# Editing a nanobody against a tetratricopeptide repeat protein

The starting design was a nanobody (VHH) of 117 residues, modelled against a tetratricopeptide repeat protein from an Atribacteria bacterium. The target sequence may represent one domain of that protein.

Target: MKALDLATSSSSPPSGNTGIIIYLNTRIGYIYYEKKKYSQAIKYLEKAEVMSPHYLEAVYYLGLSYDKIGEKEKARKFLSRVIELAPQSEFAQEAEKKLKKFE

Starting design: QVQLQESGGGLVQAGGSLRLSCKASGINVNEYDVTWYRQAPGKERELVALINPQGYSVTVDSVKGRFTISRDNVQNTVYLEMNNLKPEDTAVYYCNAESLLRKRDYWGQGTQVTVSS

Predicted starting complex, target first:
């Protein structure tokens, strides 16, 4: 919580803090996802995804969150992106498993 | 058994340098978000630097240009190189390894850094 407050409150541009903002919004989104508050999860995960479309944790949980609210095409889009971005990653393996269950 | 062992702290004069190490066992550091936090007496713990599995790394603005985070996958260790140290850098430094995919979160015991003027 303290690091997020530092990253989001500033009288000067947070030039080195962009990565921390991405990281913390992803964690907040994940917490909302675990609490089954998927619309709130999407809000924070999209903030991270917009800032870094390659941040796998955010893209993966964004895909899962869209699936949970019934937005199947958006879920496929983001989970497929995980596979495209890092096909050898553990995230890609999990994304493939999730996509197979859509069928 | 997962353990994170911090080392490299100590007493140093202002302007000096230290390199902290976070050596992991039981996990591979390249699969976790590894973060250095610090906590000064009477203050809340604050994030200092992070490195993620893809190698993306950042430092907070207050230490940018002075601190560098890096990772050695062969030694299974994450480093915090601290240069041009100031008295306000005095704190206990902790490393944290977290994986949201695995839902795992590990902490080291901390190492004291004391910067004298």
């Amino acid at each position: 919580m303290k690091a997020l407050d530092l990253a989001t409150s500033s009288s000067s541009p947070p030039s080195g803090n962009t990565g921390i903002i991405i990281y913390l919004n992803t964690r907040i989104g994940y917490i909302y996802y675990e609490k089954k508050k998927y619309s709130q999860a999407i809000k924070y995960l999209e903030k991270a995804e917009v800032m870094s479309p390659h941040y796998l944790e955010a893209v993966y949980y964004l895909g899962l969150s869209y699936d949970k609210i019934g937005e199947k095409e958006k879920a496929r889009k983001f989970l497929s992106r995980v596979i495209e971005l890092a096909p050898q990653s553990e995230f890609a393996q999990e994304a493939e498993k999730k996509l197979k269950k859509f069928e | 058994q997962v353990q994170l062992q911090e080392s490299g702290g100590g007493l140093v004069q202002a302007g000096g340098s230290l390199r902290l190490s976070c050596k992991a066992s039981g996990i591979n550091v390249n699969e976790y978000d590894v973060t250095w936090y610090r906590q000064a007496p009477g203050k809340e713990r604050e994030l200092v630097a992070l490195i993620n599995p893809q190698g993306y790394s950042v430092t907070v603005d207050s230490v940018k240009g002075r601190f560098t985070i890096s990772r050695d996958n062969v030694q299974n260790t994450v480093y915090l190189e601290m240069n041009n140290l100031k008295p306000e850098d005095t704190a206990v430094y902790y490393c944290n390894a977290e994986s949201l995919l695995r839902k795992r979160d590990y902490w080291g015991q901390g190492t004291q850094v004391t910067v004298s003027s």

Residues are numbered sequentially along each chain, without an antibody numbering scheme. All structures and binding outcomes here were predicted by computer, and none was measured.

The nanobody's CDR2 and neighbouring framework lay against the target helix bearing G19, I20 and Y23. In CDR3, L100 met target Y30, and L101 rested among target Y60, E90, F91 and E94. Around these leucines, binder E98, R102 and K103 formed salt bridges with target R27, E90 and E34, respectively. Each round edited the best design so far, called the reference, and was compared with it.

## Round 1: L50V and L101Y

Binder L50, which lay against target Y23, was shortened to valine, while L101, beside target Y60 and F91, became tyrosine. Predicted affinity decreased, and both edits were dropped. The variant could not be placed reliably on the target, so its contacts offered no explanation, and neither edit could be singled out.

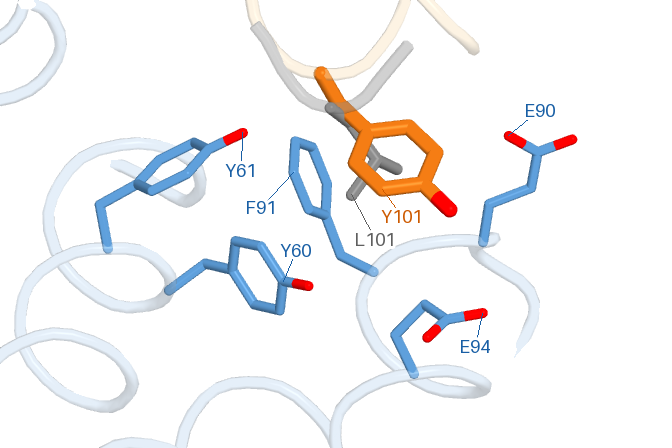
L101Y is shown near target Y60, E90, F91 and E94, with the old side chain gray, the new one orange and target residues blue. Each close-up shows one of several predicted models, with close polar atoms joined by dashes; a bond that most other predictions lack is treated as absent in the text.

## Round 2: V58A

In CDR2, V58 touched target G19 and I20 and was trimmed to alanine. Predicted binding was stronger, and the variant became the reference. A58 kept both partners, and binder D61 gained contact with target G16. A smaller side chain may have let this edge of the nanobody settle closer to the target backbone.

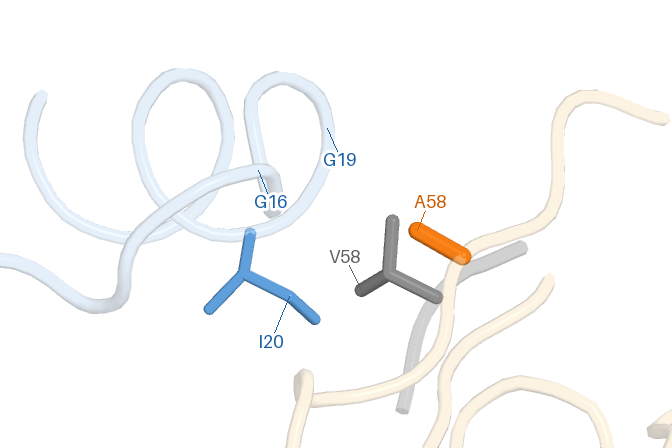
V58A is shown with target G16, G19 and I20.

## Round 3: D33Y

Tyrosine replaced D33 in CDR1, which in the reference formed a salt bridge with target R27 but also sat near the like charge of target E57. The edit was predicted to diminish binding and was discarded. Y33 touched target Y23, Y55 and E57 and hydrogen-bonded to Y55. These contacts apparently did not make up for the added bulk or the lost charge pair.

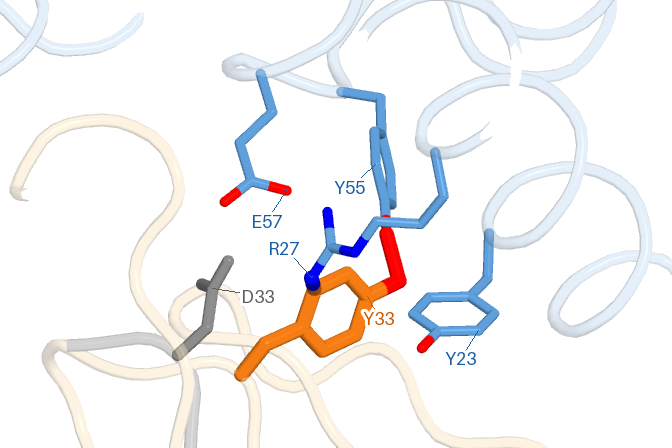
D33Y is shown among target Y23, R27, Y55 and E57.

## Round 4: Y56E and D105N

Binder Y56, by now without a consistent partner, became glutamate, and D105, which paired with target K2, became asparagine. Predicted affinity increased, and both edits were carried forward.

E56 only grazed target H54, and N105 made no lasting contact. Elsewhere, hydrogen bonds appeared from binder D33 to target Y55 and from the binder's L100 backbone to target E57, while binder Q54 left target L56. The benefit may have been indirect, and it could not be assigned to either edit.

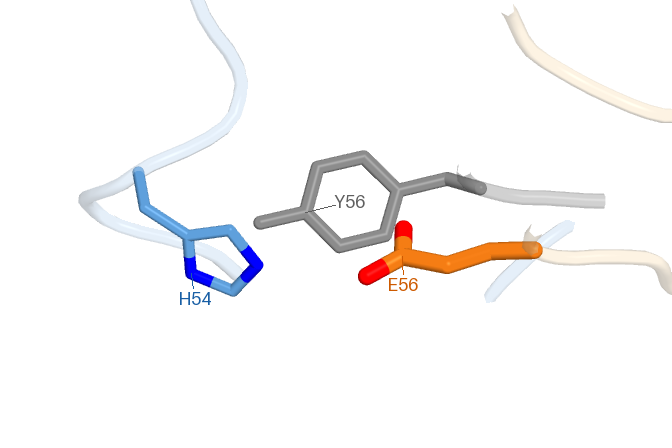
Y56E is shown beside target H54.

## Round 5: L50M and S99I

Methionine replaced binder L50, which rested on target I20 and Y23, and isoleucine replaced S99, which brushed target E57. Predicted binding was weaker, so the reference stood.

M50 kept the same partners, I99 reached target F91, and new hydrogen bonds formed elsewhere. However, binder T35 and L47 lost target Y23, and binder V60 lost target I20. Looser packing along that helix may have outweighed the gains.

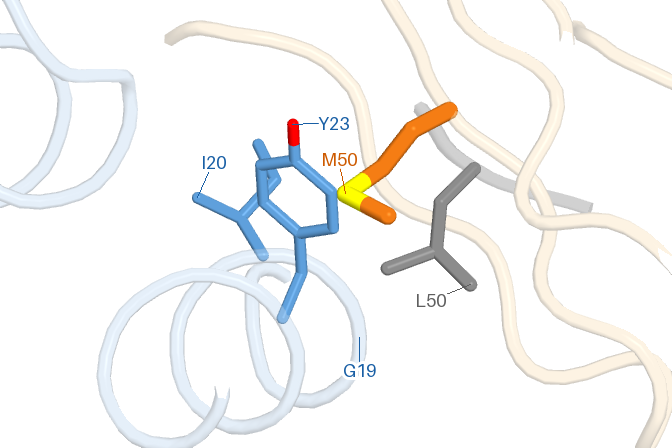
L50M is shown with target G19, I20 and Y23.

## Round 6: R102N

Binder R102, the salt-bridge partner of target E90, was changed to asparagine. Predicted affinity decreased sharply, and arginine was retained. N102 scarcely reached E90. Because this edit came alone, it pointed clearly to position 102, where a short, neutral amide probably could not replace arginine's reach and positive charge.

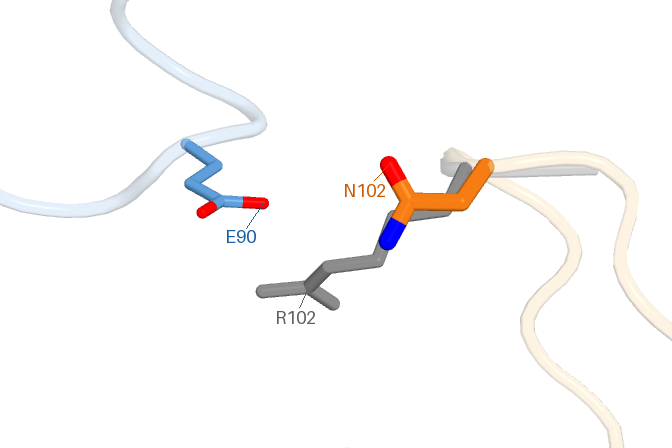
R102N is shown beside target E90.

## Round 7: E98Y and S99P

Binder E98, which lay against target R27 and paired with its charge, became tyrosine. Its neighbour S99, in slight contact with target E57, became proline. Predicted binding was far weaker, and the pair was rejected. No dependable bound arrangement emerged. Removing the salt bridge or constraining the CDR3 backbone with proline could each have been responsible.

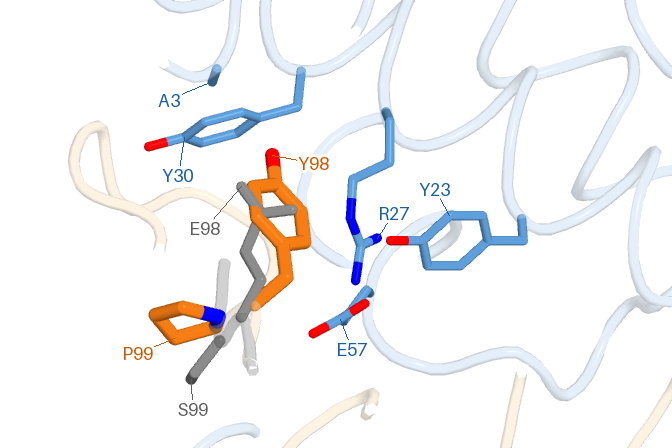
E98Y and S99P are laid onto the earlier design's pose, near target Y23, R27, Y30 and E57.

## Round 8: P53I and L100W

In CDR2, P53 had no regular target contact and became isoleucine. In CDR3, tryptophan replaced L100, which touched target R27, Y30, E57 and Y61. Together they were predicted to boost binding greatly, giving a new reference.

The nanobody shifted on the target. I53 met target E57 and F91, while W100 kept the leucine's neighbours, added target Y23 and T26, and preserved the backbone hydrogen bond to target Y61. Binder Q54 gained hydrogen bonds to the backbone of target H54 and L56, although binder D33 lost its bonds to target R27 and Y55. Broader nonpolar contact and a better seated CDR2 probably helped, but this round did not separate the edits.

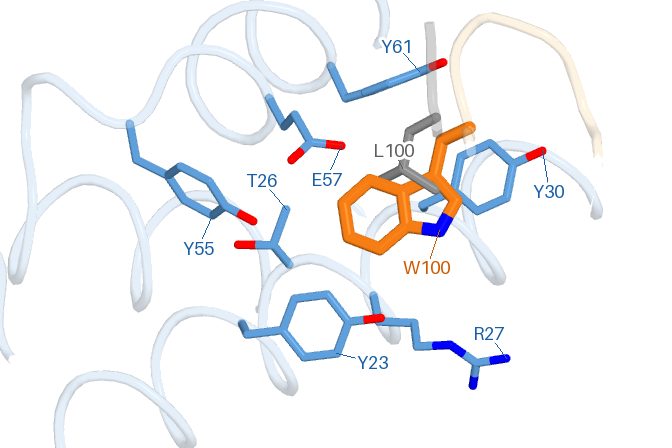
L100W is shown among target Y23, T26, R27, Y30, E57 and Y61.

## Round 9: E56I and W100L

Binder E56, now touching target P13 and hydrogen-bonded to target H54, became isoleucine. W100, nestled among target Y23, Y30 and Y61, reverted to leucine. Predicted affinity was essentially unchanged, and the reference was kept.

I56 met target Y55. L100 covered less surface, touching target Y30 and E57, but held the backbone bond to target Y61. Unless I56 compensated for a loss, this suggested that tryptophan alone did not account for the gain in round 8.

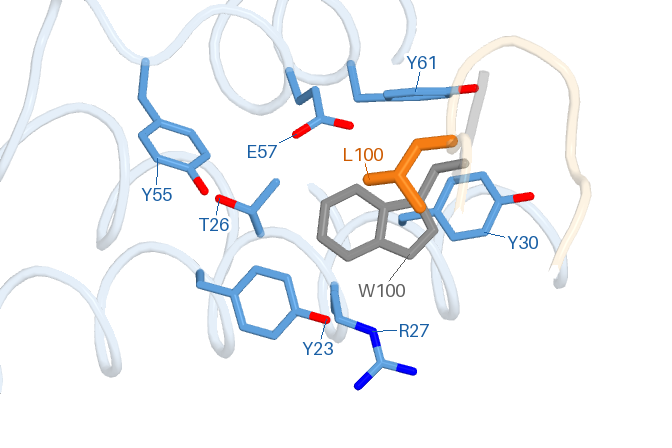
W100L is shown with target Y23, T26, R27, Y30, E57 and Y61.

## Round 10: S57P

Binder S57 skimmed target P14 and S15 and was replaced by proline. Predicted binding stayed about level, and the edit was not adopted. P57 remained just within reach of target S15, while binder D61 lost hydrogen bonds to target N17. This edge of the interface appeared to tolerate some rearrangement.

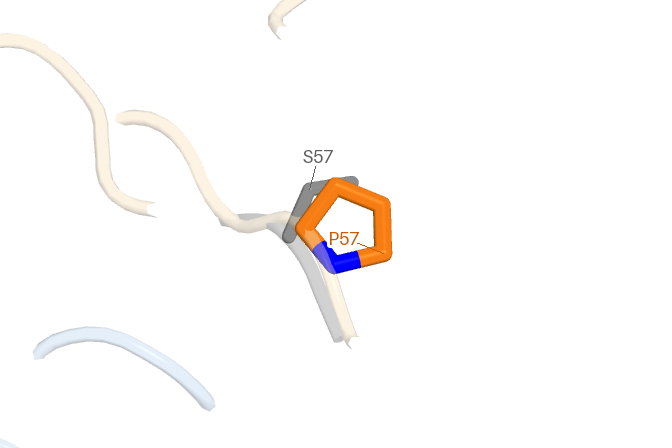
S57P is shown with no target residue close enough to be drawn.

## Round 11: N28P

Proline replaced N28, a CDR1 residue with no persistent target contact. Predicted affinity held steady, leaving the reference in place. P28 did not engage the target either, which probably explained the lack of effect.

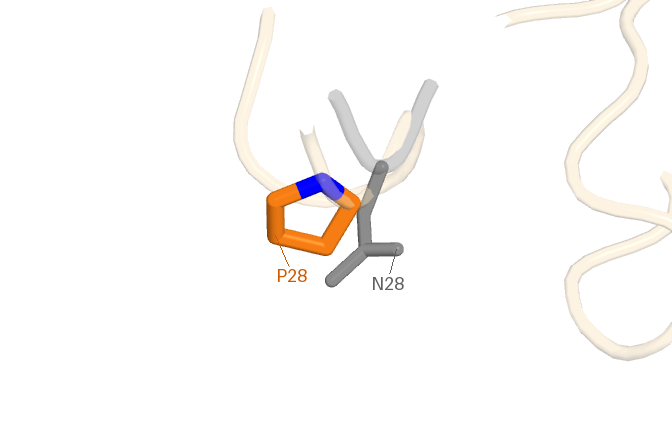
N28P is shown without target residues, as none lies close enough.

## Round 12: I53V and W100F

Binder I53, against target E57 and F91, shrank to valine, and W100, in the site lined by target Y23, Y30 and Y61, shrank to phenylalanine. Predicted binding was comparable, and neither edit was carried forward. Both new residues kept their predecessors' partners, including the backbone bond to target Y61. Somewhat smaller side chains of similar character seemed sufficient.

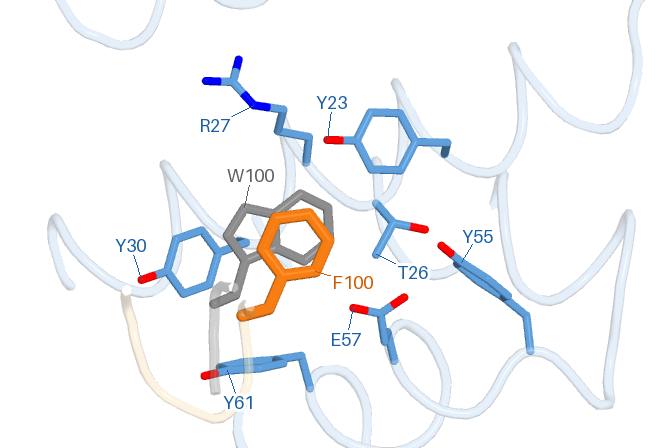
W100F is shown among target Y23, T26, R27, Y30, E57 and Y61.

## Round 13: I53Y and Q54Y

Tyrosines replaced binder I53, which contacted target E57 and F91, and Q54, which hydrogen-bonded to the backbone of target H54 and L56. Predicted affinity decreased, and the variant was set aside.

Y53 lost F91 and only brushed E57. Y54 lay against target Y55 and L56 and kept the bond to L56, but neither it nor binder E56 still bonded to target H54. Adjacent aromatic rings may have been too bulky for CDR2 to sit as before.

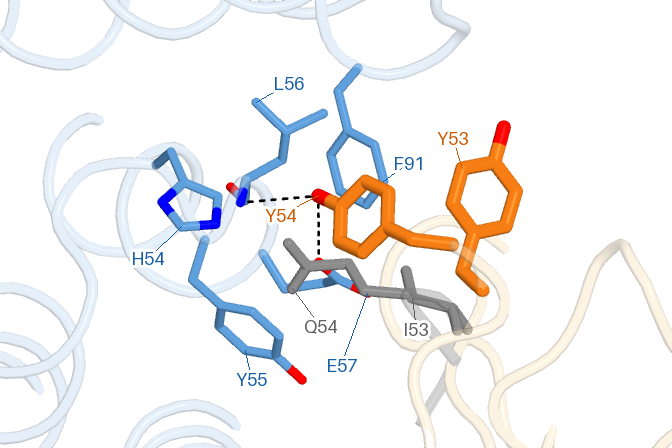
Q54Y and I53Y are shown with target H54, Y55, L56, E57 and F91.

## Round 14: N52V and W100M

Binder N52, lightly touching target Y55 and E57, became valine, while W100 gave up its place among target Y23, R27, Y30 and Y61 to methionine. The combination was predicted to diminish binding and was dropped.

V52 rested on target Y55, and M100 touched target T26, Y30 and E57. Binder I53 lost target E57 and F91, and binder Q54 lost its bond to target H54. Since leucine had been tolerated at position 100, disturbance of CDR2 was a plausible cause, though either edit could have produced it.

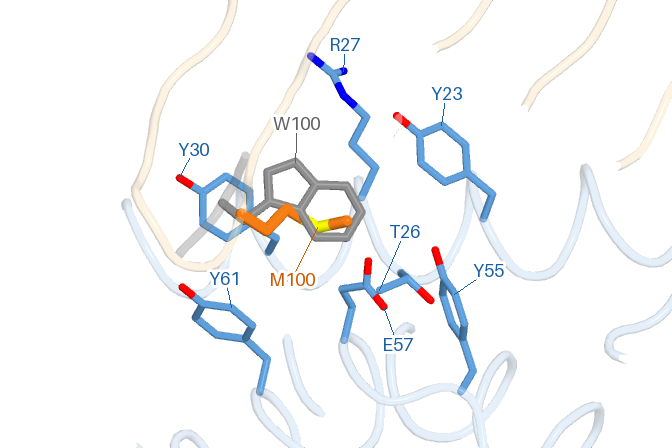
W100M is shown with target Y23, T26, R27, Y30, E57 and Y61.

## Round 15: E56I and S57P

Isoleucine replaced binder E56, which contacted target P13 and H54, and proline replaced S57, at the fringe of target P14 and S15. There was no appreciable change in predicted affinity, so the reference remained. Neither new residue held a target contact, while binder N52 gained a hydrogen bond to target Y55. The contacts of E56 thus appeared dispensable.

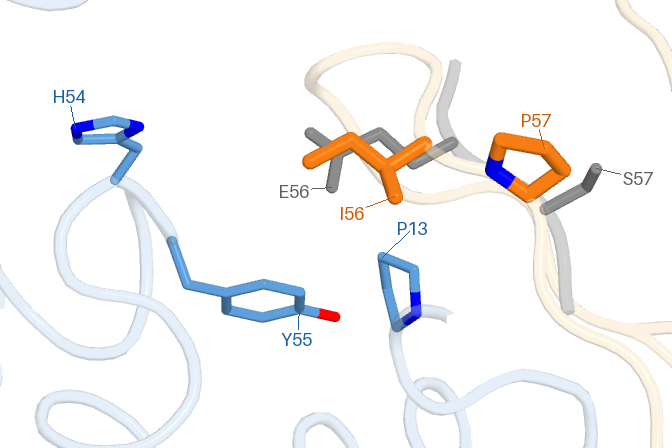
E56I and S57P are shown near target P13, H54 and Y55.

## Round 16: D33S and A58S

Serines replaced binder D33, which touched target Y23 near the negative charge of target E57, and A58, which lay against target S15, G19 and I20. Predicted binding was much the same, and the edits were not kept. S33 hydrogen-bonded to target E57, and S58 retained target G19 and I20. Both sites seemed to accept a small polar residue, although removing the like-charge pairing brought no evident net gain.

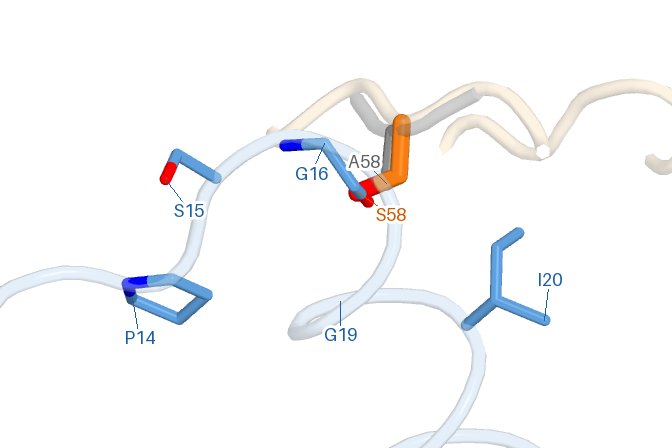
A58S is shown with target P14, S15, G16, G19 and I20.

## The final design

The best design overall was the reference established in round 8, carrying P53I, Y56E, V58A, L100W and D105N. Its predicted binding was far stronger than that of the starting design, and its interface was modelled with confidence.

Final design: QVQLQESGGGLVQAGGSLRLSCKASGINVNEYDVTWYRQAPGKERELVALINIQGESATVDSVKGRFTISRDNVQNTVYLEMNNLKPEDTAVYYCNAESWLRKRNYWGQGTQVTVSS

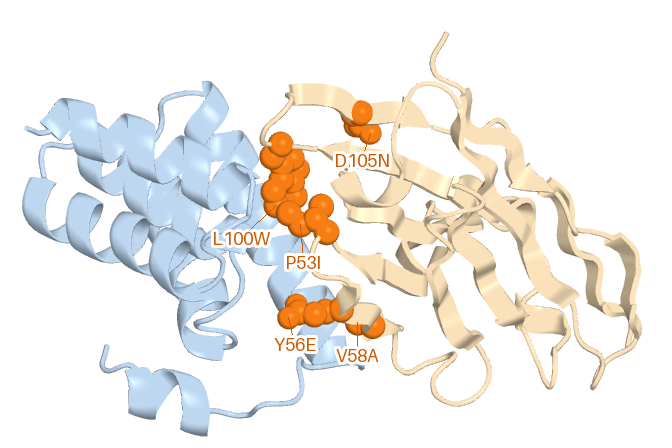
The whole final complex is shown with the target pale blue, the binder pale orange and the side chains that differ from the start as orange spheres.

## What this target wants from a binder

The predictions favored a CDR3 with a hydrophobic centre and charged flanks. At binder position 100, tryptophan or phenylalanine covered the site around target Y23, Y30 and Y61, and leucine was tolerated. Binder L101 covered target Y60 and F91. Binder E98, R102 and K103 complemented target R27, E90 and E34. The evidence was clearest for R102, since E98 was changed only alongside a proline edit and K103 was never varied.

In CDR2, the predictions favored isoleucine or valine at 53 against target E57 and F91, glutamine at 54 to bond with the target backbone, and a small residue such as alanine or serine at 58. The best design also kept L47, L50 and V60 against the helix bearing target I20 and Y23. Binder positions 28, 56 and 57 were more permissive.

The predictions argued against replacing R102 with a short neutral residue or putting tyrosine at binder position 33. They also disfavored L50V with L101Y, L50M with S99I, I53Y with Q54Y, N52V with W100M, and especially E98Y with S99P, though only as pairs. New contacts did not reliably raise predicted affinity when established ones were lost in exchange.